Interviewer: What surface does this binder cover?

Designer: It covers loops and neighbouring strands of a Mangrovibacterium outer membrane protein with a beta-barrel domain, a patch that mixes acidic side chains with a few hydrophobic ones. All structures and binding effects here are computed and would need experiments to confirm them.

Interviewer: The target sequence is: MKQIALLFVAIAFAISAEAQEKNKEFKRSDIEFGLGMTFGADNNLYNNGGIGPYLRFEYRYNLKSIPIDLGFQTARSVLKISSDTDDNNKVDTDFIISNYHFFKKHNFDLYGGIGAGLVDFDYFGGSVRVGAKMVKHLNLTLEYMLLQQEDSHAVIALGFFF

The starting minibinder, of 93 residues, is: SAEELAEALRLVERLPEKDRQLVMAYIDADIKEMLGEKTGDPGVAFVARLRAKRARREAREEYRELGGDPKNLSPETKETYYRLRRAVKRELN

The two are predicted to dock like this:
Amino acid sequence: MKQIALLFVAIAFAISAEAQEKNKEFKRSDIEFGLGMTFGADNNLYNNGGIGPYLRFEYRYNLKSIPIDLGFQTARSVLKISSDTDDNNKVDTDFIISNYHFFKKHNFDLYGGIGAGLVDFDYFGGSVRVGAKMVKHLNLTLEYMLLQQEDSHAVIALGFFF
Amino acid sequence: SAEELAEALRLVERLPEKDRQLVMAYIDADIKEMLGEKTGDPGVAFVARLRAKRARREAREEYRELGGDPKNLSPETKETYYRLRRAVKRELN
């Protein structure tokens, strides 16, 4: 029930953002779902430095007066362990994010940003990112997750936002 | 099998003491996580996973206090851990 209710809220919000986009040149908010890959995790007993999948949701509020957005990211990174097992190390992050848009044209928007918040609902971590928003709906991001030394990793992700 | 588990434990005995402590702490956390998953209750499984991740983090900190570097574990230590983990997983399934 709770998961279904969250899905309905997300769908309703996405529909509202789409309708708002059609009515305005300036879009106040972005809702994004992204998929990608993790890489560069350190070798340890639980991480084997491999490539793993990545999934995220971001909500971003675009400030009108300055080229900054503020938002929230929830993400799951899968960090590979030994190829001998089917088991994976998973890291969940829930971050407040902020991006500075240093180059912005009609269909092309470059930014750099930071994030900070909870890692596995246990400790605080952060991130740095750069990315490009393209054709009003695509967001390509390179992000480095600054977690505990052994769990730190890079992400490359492609997001779809409304 | 019990034979695989006994062999893995013999390999653990050959490790330096700090490496053995790290491996055994990880295995203990892995067992508790697997037992939480076997309950079939998603809430219990979730809490067990978070507790296991915390326990592994604490084990890494202890390893550092003993002079170890968790980022530069020997291949022998890693292989021993993975072998023991496989044996334990088979016994729990």

Each mutant is compared with the parent sequence, meaning the best design so far. My colleague expects Tyr26Asn with Lys71Arg to weaken binding. Is that so?

Designer: No, predicted binding is comparable, so the parent sequence stays. The binder's Asn26 still lies against target Leu45 and Tyr46 and adds a hydrogen bond to the latter, while its loop residue Arg71 gains a salt bridge to target Asp42. These additions bring no evident benefit.

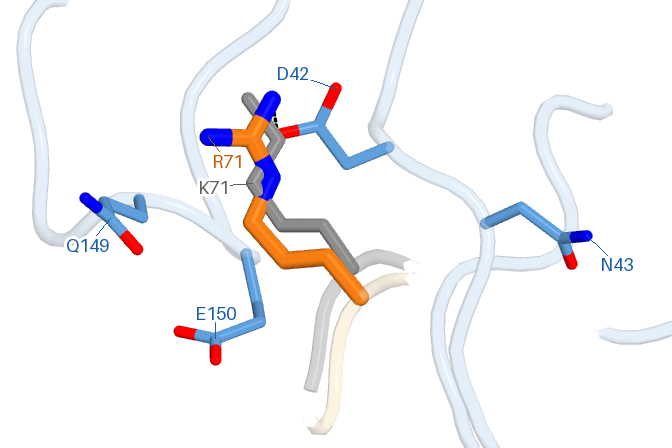
Lys71Arg near target Asp42 and Gln149, with the old side chain gray, the new one orange and target residues blue. The close-ups each come from a single predicted structure, whose polar contacts are dashed; the description keeps to bonds found in a majority of the models.

Interviewer: Is a mutant with Leu22Val, Arg49Asn, Arg60Tyr and Arg86Tyr likely to gain or lose affinity?

Designer: Neither, by the prediction, and it is not kept. In the binder's third helix, Asn49 removes a positive charge near target Arg76, but Tyr60 gives up a salt bridge to target Glu150 and rests against that loop instead. The gains and losses may cancel.

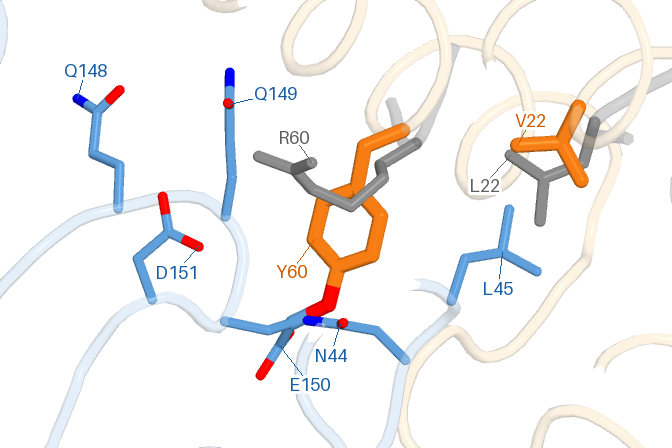
Arg60Tyr and Leu22Val with target Asn44, Leu45, Gln149 and Glu150.

Interviewer: Does binding rise after Arg56Gln, Arg57Glu, Pro70Glu and Lys89Glu?

Designer: No, predicted binding falls, and no reliable pose emerges. In the parent sequence, Arg57 pairs with target Asp122 and Lys89 with target Asp87. Reversing those charges probably creates repulsion, though the replacements cannot be judged separately.

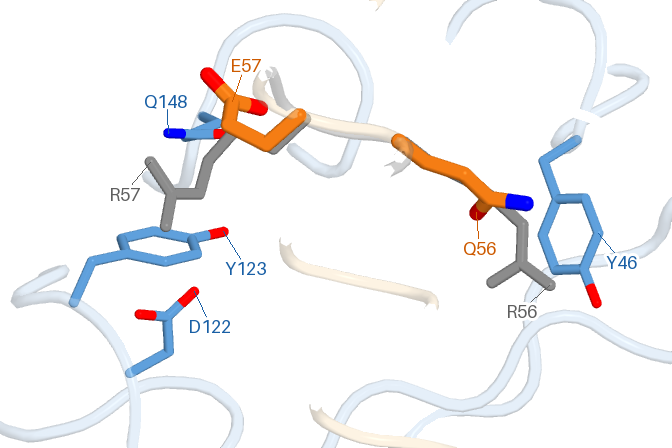
Arg57Glu and Arg56Gln laid onto the parent's pose, beside target Tyr46, Asp122 and Tyr123.

Interviewer: Could you say whether the binder attaches better after Arg57Gln, Arg60Lys, Tyr81Leu and Arg86Gln?

Designer: It is predicted to attach less well, and its placement is uncertain. A neutral glutamine at binder position 57 cannot keep the salt bridge to target Asp122, and leucine at 81, in the fourth helix, offers target Leu45 less surface than tyrosine. Either could contribute.

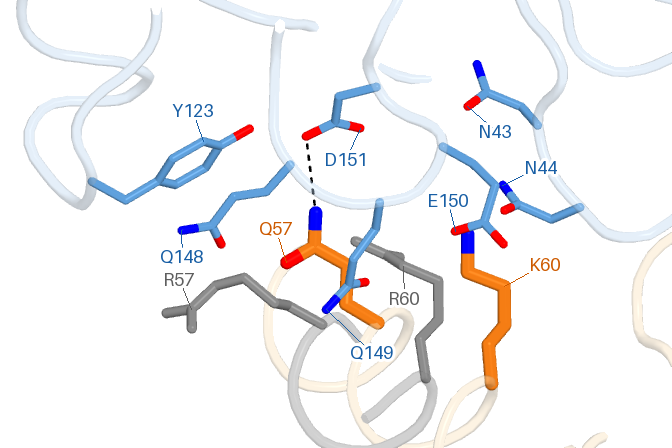
Arg57Gln and Arg60Lys with target Tyr123, Gln148 and Glu150.

Interviewer: Would Val23Ile, Lys53Trp, Arg57Asn and Lys89Leu help or hurt?

Designer: Hurt, in the prediction, which finds no convincing arrangement. The binder loses the positive charges at 53, 57 and 89 that pair with target Asp120, Asp122 and Asp87. A bulky tryptophan may also fit poorly where lysine hydrogen-bonds to the target's strand.

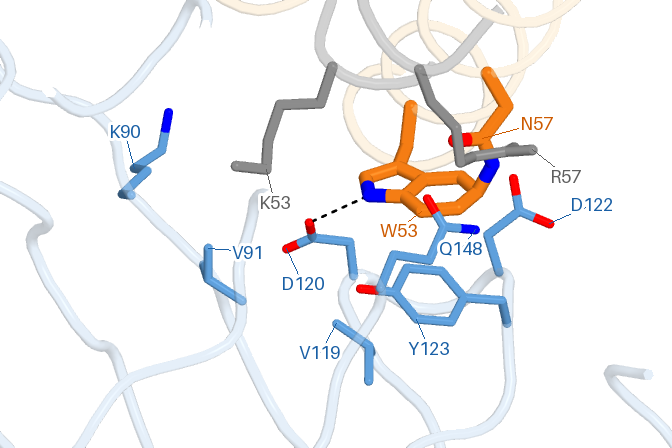
Lys53Trp and Arg57Asn with target Lys90, Asp120 and Asp122.

Interviewer: Up, down or flat: how do Arg54Lys, Thr77Leu, Glu79Tyr and Arg85Lys affect binding?

Designer: Flat, as computed, so the parent sequence stands. The binder's Lys85 preserves the salt bridge to target Asp87, suggesting that either positive side chain serves there. Its Lys54 only grazes target Asp122, which arginine pairs with, while Leu77 settles against target Leu45 and may compensate.

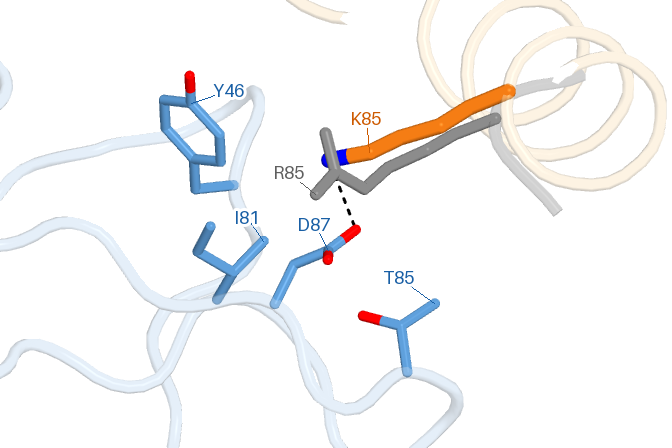
Arg85Lys with target Thr85 and Asp87.

Interviewer: My colleague thinks Arg57Met with Tyr81Met binds more poorly than the parent sequence. Do you agree?

Designer: Yes, predicted binding is weaker, with no dependable pose. Methionine keeps much of the length of binder Arg57 but has no charge for target Asp122. That hints that the charge matters, although the binder also loses the ring that covers target Leu45.

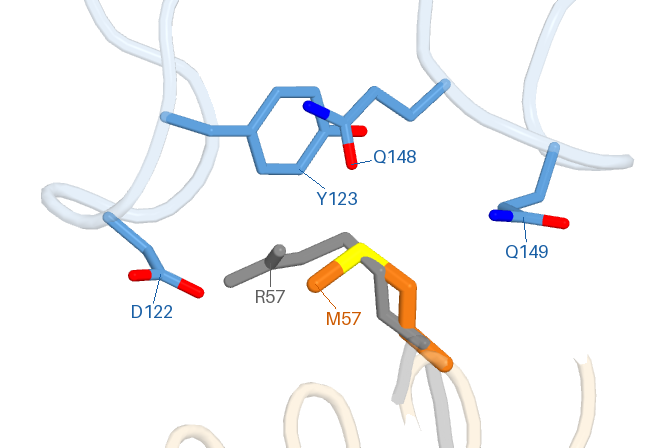
Arg57Met with target Asp122, Tyr123 and Gln148.

Interviewer: Assess Leu22His, Arg49His, Lys53Arg and Glu61Ala. Is a gain or a loss of affinity likely?

Designer: A large gain is predicted, and this becomes the parent sequence. Binder Arg49 sits near the like charge of target Arg76, whereas His49 lies against target Lys90 and hydrogen-bonds to its backbone. Binder Arg53 keeps lysine's bonds to target Asn89, Lys90 and Asp120, and adds packing on Val91 and a salt bridge to Asp151. Arginine's broad charged tip plausibly suits such a cluster of partners, but no single replacement can take the credit. The binder's His22 still meets target Leu45, and its Ala61 makes no lasting contact.

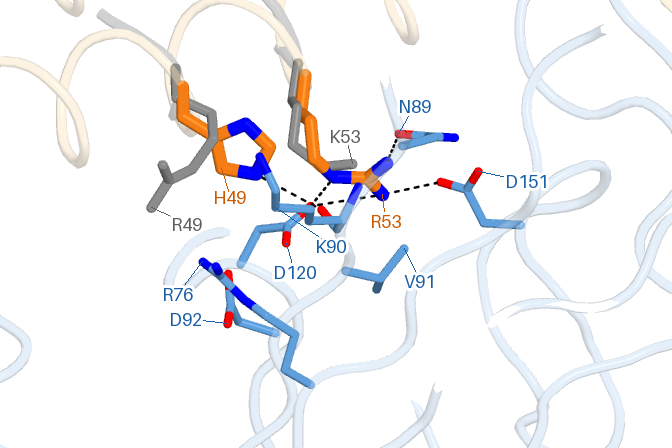
Lys53Arg and Arg49His with target Arg76, Asn89, Lys90, Asp120 and Asp151.

Interviewer: Determine whether binding rises after Glu65Lys and Leu66Gln.

Designer: Yes, predicted binding rises, and both are carried forward. Neither third-helix position steadily touches the target, before or after. Elsewhere, binder Lys71 gains a salt bridge to target Asp42, while hydrogen bonds to target Tyr46 disappear. A more positive binder may suit this acidic surface, but the contacts give no direct explanation.

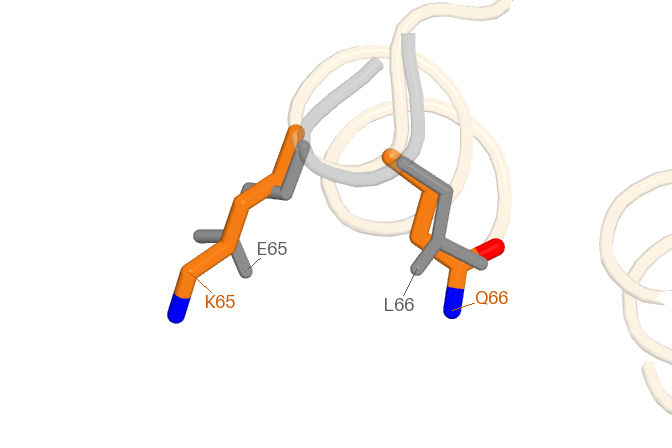
Glu65Lys and Leu66Gln, with no target residue close enough to be drawn.

Interviewer: After His49Arg and Lys71Ala, does the binder attach better than before?

Designer: No, it is predicted to attach far less well, and its position is unresolved. The binder gives up the histidine that bonds to the backbone of target Lys90 and the lysine that pairs with target Asp42. Repulsion from target Arg76 may also return.

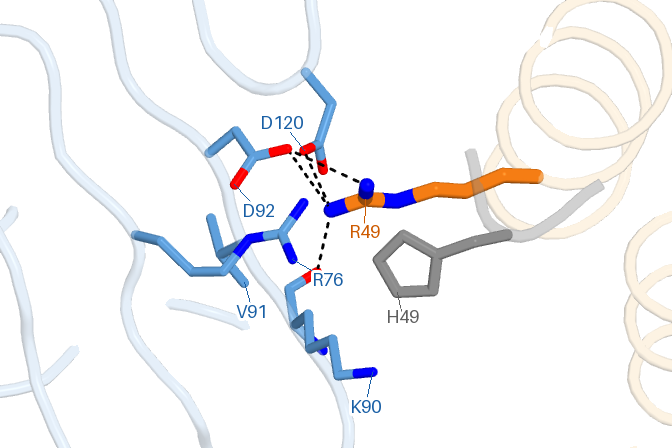
His49Arg with target Arg76, Lys90 and Asp92.

Interviewer: Would Arg53Lys with Tyr82Asp help or hurt the interaction?

Designer: It is predicted to hurt badly. Binder Lys53 keeps the salt bridges to target Asp120 and Asp151 but loses the backbone bond to Lys90 and the contact with Val91. Binder Asp82 loses tyrosine's hydrogen bond to the backbone of target Leu45, and adds a negative charge that probably suits this surface poorly.

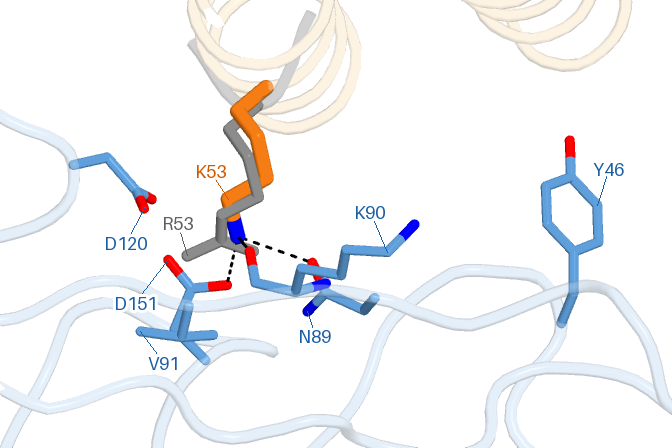
Arg53Lys with target Lys90, Val91, Asp120 and Asp151.

Interviewer: Answer up, down or flat for Tyr26Phe, His49Arg, Arg53Lys and Lys78Arg.

Designer: Sharply down, in the prediction. Binder Arg49 finds a salt bridge to target Asp92 but again sits near target Arg76, and binder Lys53 no longer touches target Val91. The binder's Phe26 keeps its packing, and its Arg78 adds hydrogen bonds to target Asn43 and Asn48. The new contacts apparently cannot make up for what is lost.

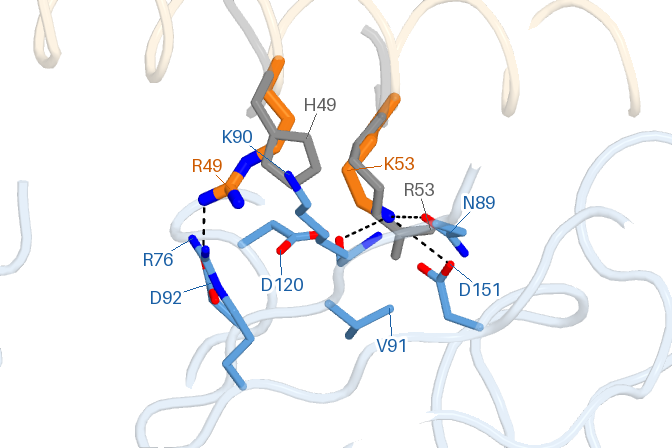
Arg53Lys and His49Arg with target Arg76, Val91, Asp92 and Asp120.

Interviewer: Is my colleague correct that Asp41Gln, Pro42Met, Arg53Gly and Arg64Tyr weaken binding?

Designer: Yes, predicted binding is much weaker, without a trustworthy pose. Glycine removes the whole side chain that joins binder position 53 to target Asp120 and Asp151, and may loosen the helix. Binder Tyr64 cannot keep arginine's salt bridge to target Glu150 either.

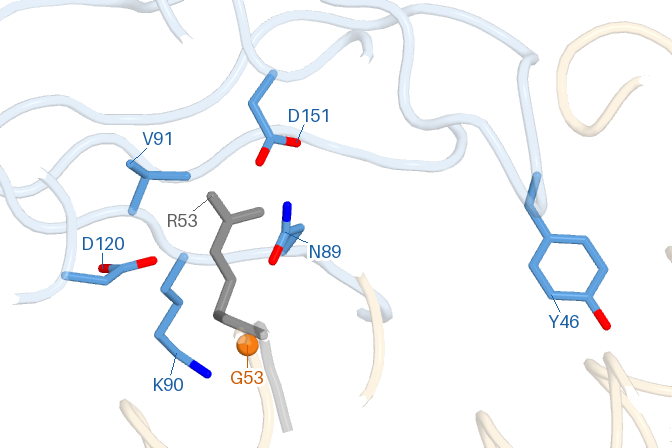
Arg53Gly with target Asn89, Asp120 and Asp151.

Interviewer: Is affinity likely to be gained or lost with Tyr26Phe, Arg57Pro, Leu73Gln and Arg85Ile?

Designer: A large loss is expected, and the binder has no settled placement. Proline probably distorts the third helix, besides removing the charge that faces target Asp120 and Asp122. The binder also gives up the arginine paired with target Asp87 and a loop leucine that rests on target Leu45.

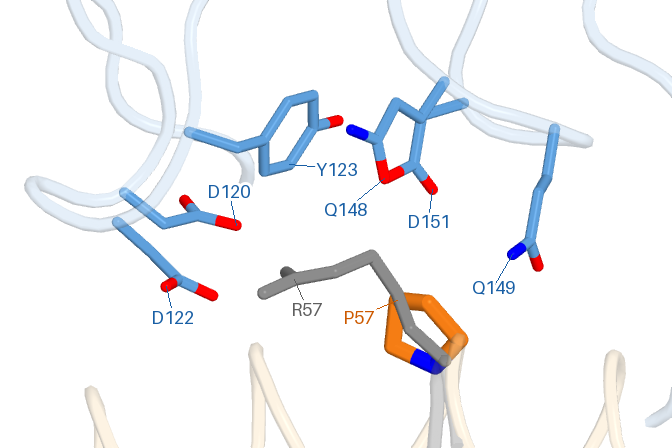
Arg57Pro laid onto the parent's pose, beside target Asp120, Asp122 and Tyr123.

Interviewer: Does binding rise with Asp41Gly, Phe46Trp, Pro70Asp and Lys71Leu?

Designer: No, computed binding falls steeply. In the binder's loop, Asp70 brings a negative charge close to target Glu150, and Leu71 loses the salt bridge to target Asp42. Binder Trp46 still meets target Phe121, so the loop's changed charge seems the likelier cause.

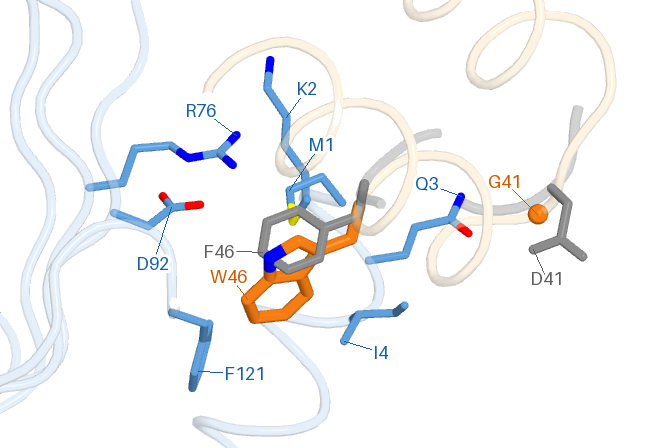
Phe46Trp and Asp41Gly with target Met1, Asp92 and Phe121.

Interviewer: Could you say whether Ile31Thr, Glu37Lys, Arg60Thr and Leu73Val make the binder attach better?

Designer: Yes, it is predicted to attach better, and this becomes the parent sequence. The contacts hardly explain why. Binder Thr60 loses the salt bridges to target Glu150 and Asp151, Val73 only brushes target Leu45, and binder positions 31 and 37 make no steady contact. The smaller side chains may let binder Lys78 form its new hydrogen bond to the backbone of target Asn44.

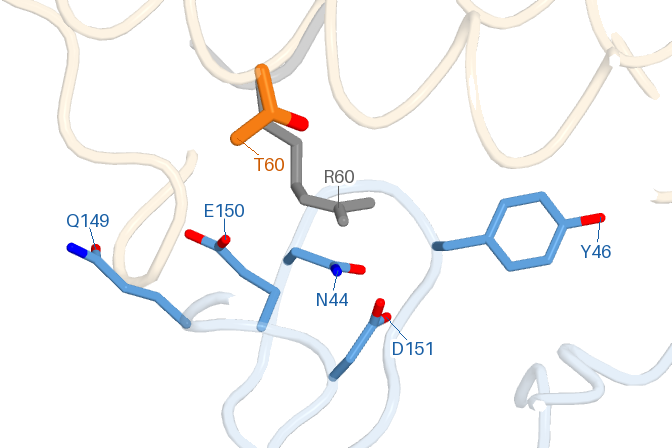
Arg60Thr with target Asn44, Glu150 and Asp151.

Interviewer: Do Tyr26Phe, His49Phe, Arg64Lys and Pro70Arg help or hurt?

Designer: They hurt greatly, as modelled, leaving no clear pose. Phenylalanine has a ring, but cannot reproduce the side-chain hydrogen bonding of binder His49, which lies against target Lys90. Losing binder Pro70 may also slacken its loop, though both explanations are tentative.

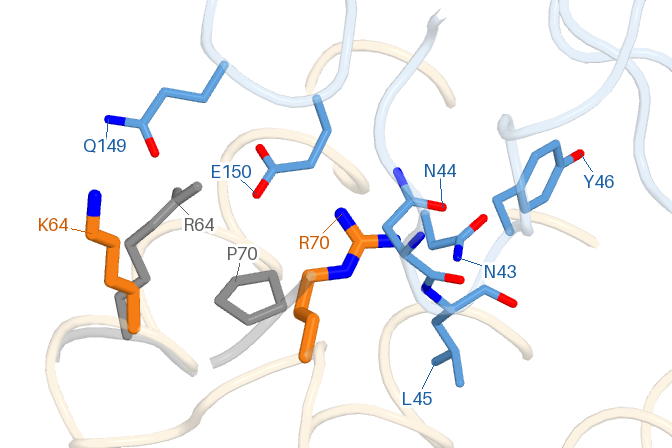
Pro70Arg and Arg64Lys laid onto the parent's pose, beside target Asn44, Gln149 and Glu150.

Interviewer: Is binding up, down or flat with His49Gln, Arg56Asn, Tyr81Lys and Tyr82Phe?

Designer: Flat, by the prediction, so the parent sequence is retained. The binder shifts, and its Arg53 leaves target Asn89, Lys90 and Val91, pairing with Asp92 close to Arg76. Binder Gln49 and Phe82 make only faint contact, but Asn56 hydrogen-bonds to target Tyr46 and Asn88, and binder Lys81 to the backbone of target Leu45. The new network seems to offset the losses.

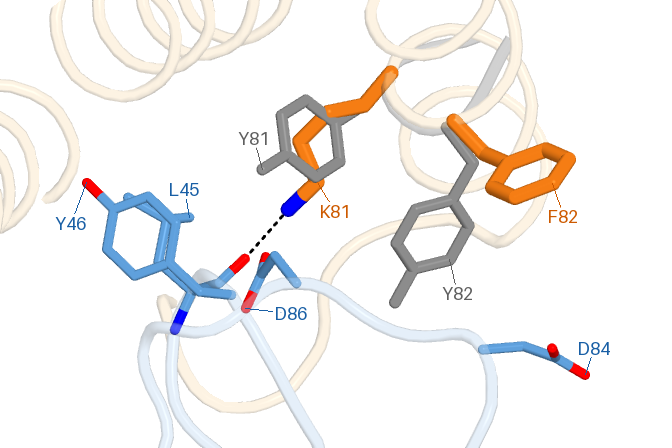
Tyr82Phe and Tyr81Lys, with the old binder laid onto the new pose, beside target Leu45, Tyr46 and Asp84.

Interviewer: Which design is best overall?

Designer: The one that adds Ile31Thr, Glu37Lys, Arg60Thr and Leu73Val to the earlier Leu22His, Arg49His, Lys53Arg, Glu61Ala, Glu65Lys and Leu66Gln. It is predicted to bind far better than the starting design, with a confidently modelled interface.

Its sequence is: SAEELAEALRLVERLPEKDRQHVMAYIDADTKEMLGKKTGDPGVAFVAHLRARRARREATAEYRKQGGDPKNVSPETKETYYRLRRAVKRELN

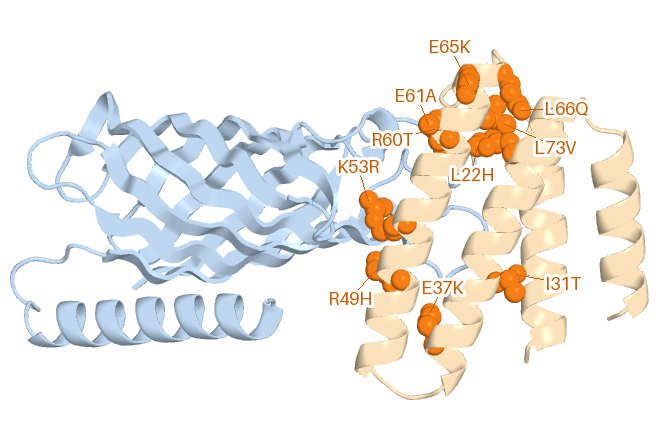
The whole final complex, with the target pale blue, the binder pale orange and side chains that differ from the start as orange spheres.

Interviewer: What does this target want from a binder?

Designer: The predictions favor positive side chains placed against its acidic residues. At the centre, binder Arg53 reaches target Asp120 and Asp151, and binder Arg57 reaches target Asp120 and Asp122. Around them, the binder's Arg54 pairs with target Asp122, its Arg64 with Glu150, its Lys71 with Asp42, and its Arg85 and Lys89 with Asp87. Histidine is favored at binder position 49, near target Arg76, though glutamine is tolerated in a shifted pose.

The hydrophobic spots take rings. Binder Tyr26 and Tyr81 cover target Leu45 and Tyr46, binder Phe46 meets target Phe121, and binder Tyr82 hydrogen-bonds to the backbone of target Leu45.

The predictions disfavor replacing Arg53 or Arg57, removing the charge at 71, restoring arginine at 49, or putting acidic residues opposite the target's own. Phenylalanine at 26 appears only in much weaker predicted binders. Since every mutant combines replacements, these preferences are inferences. Salt bridges are also not equally valuable: the binder gives up those of Arg60 in a mutant whose predicted binding improves.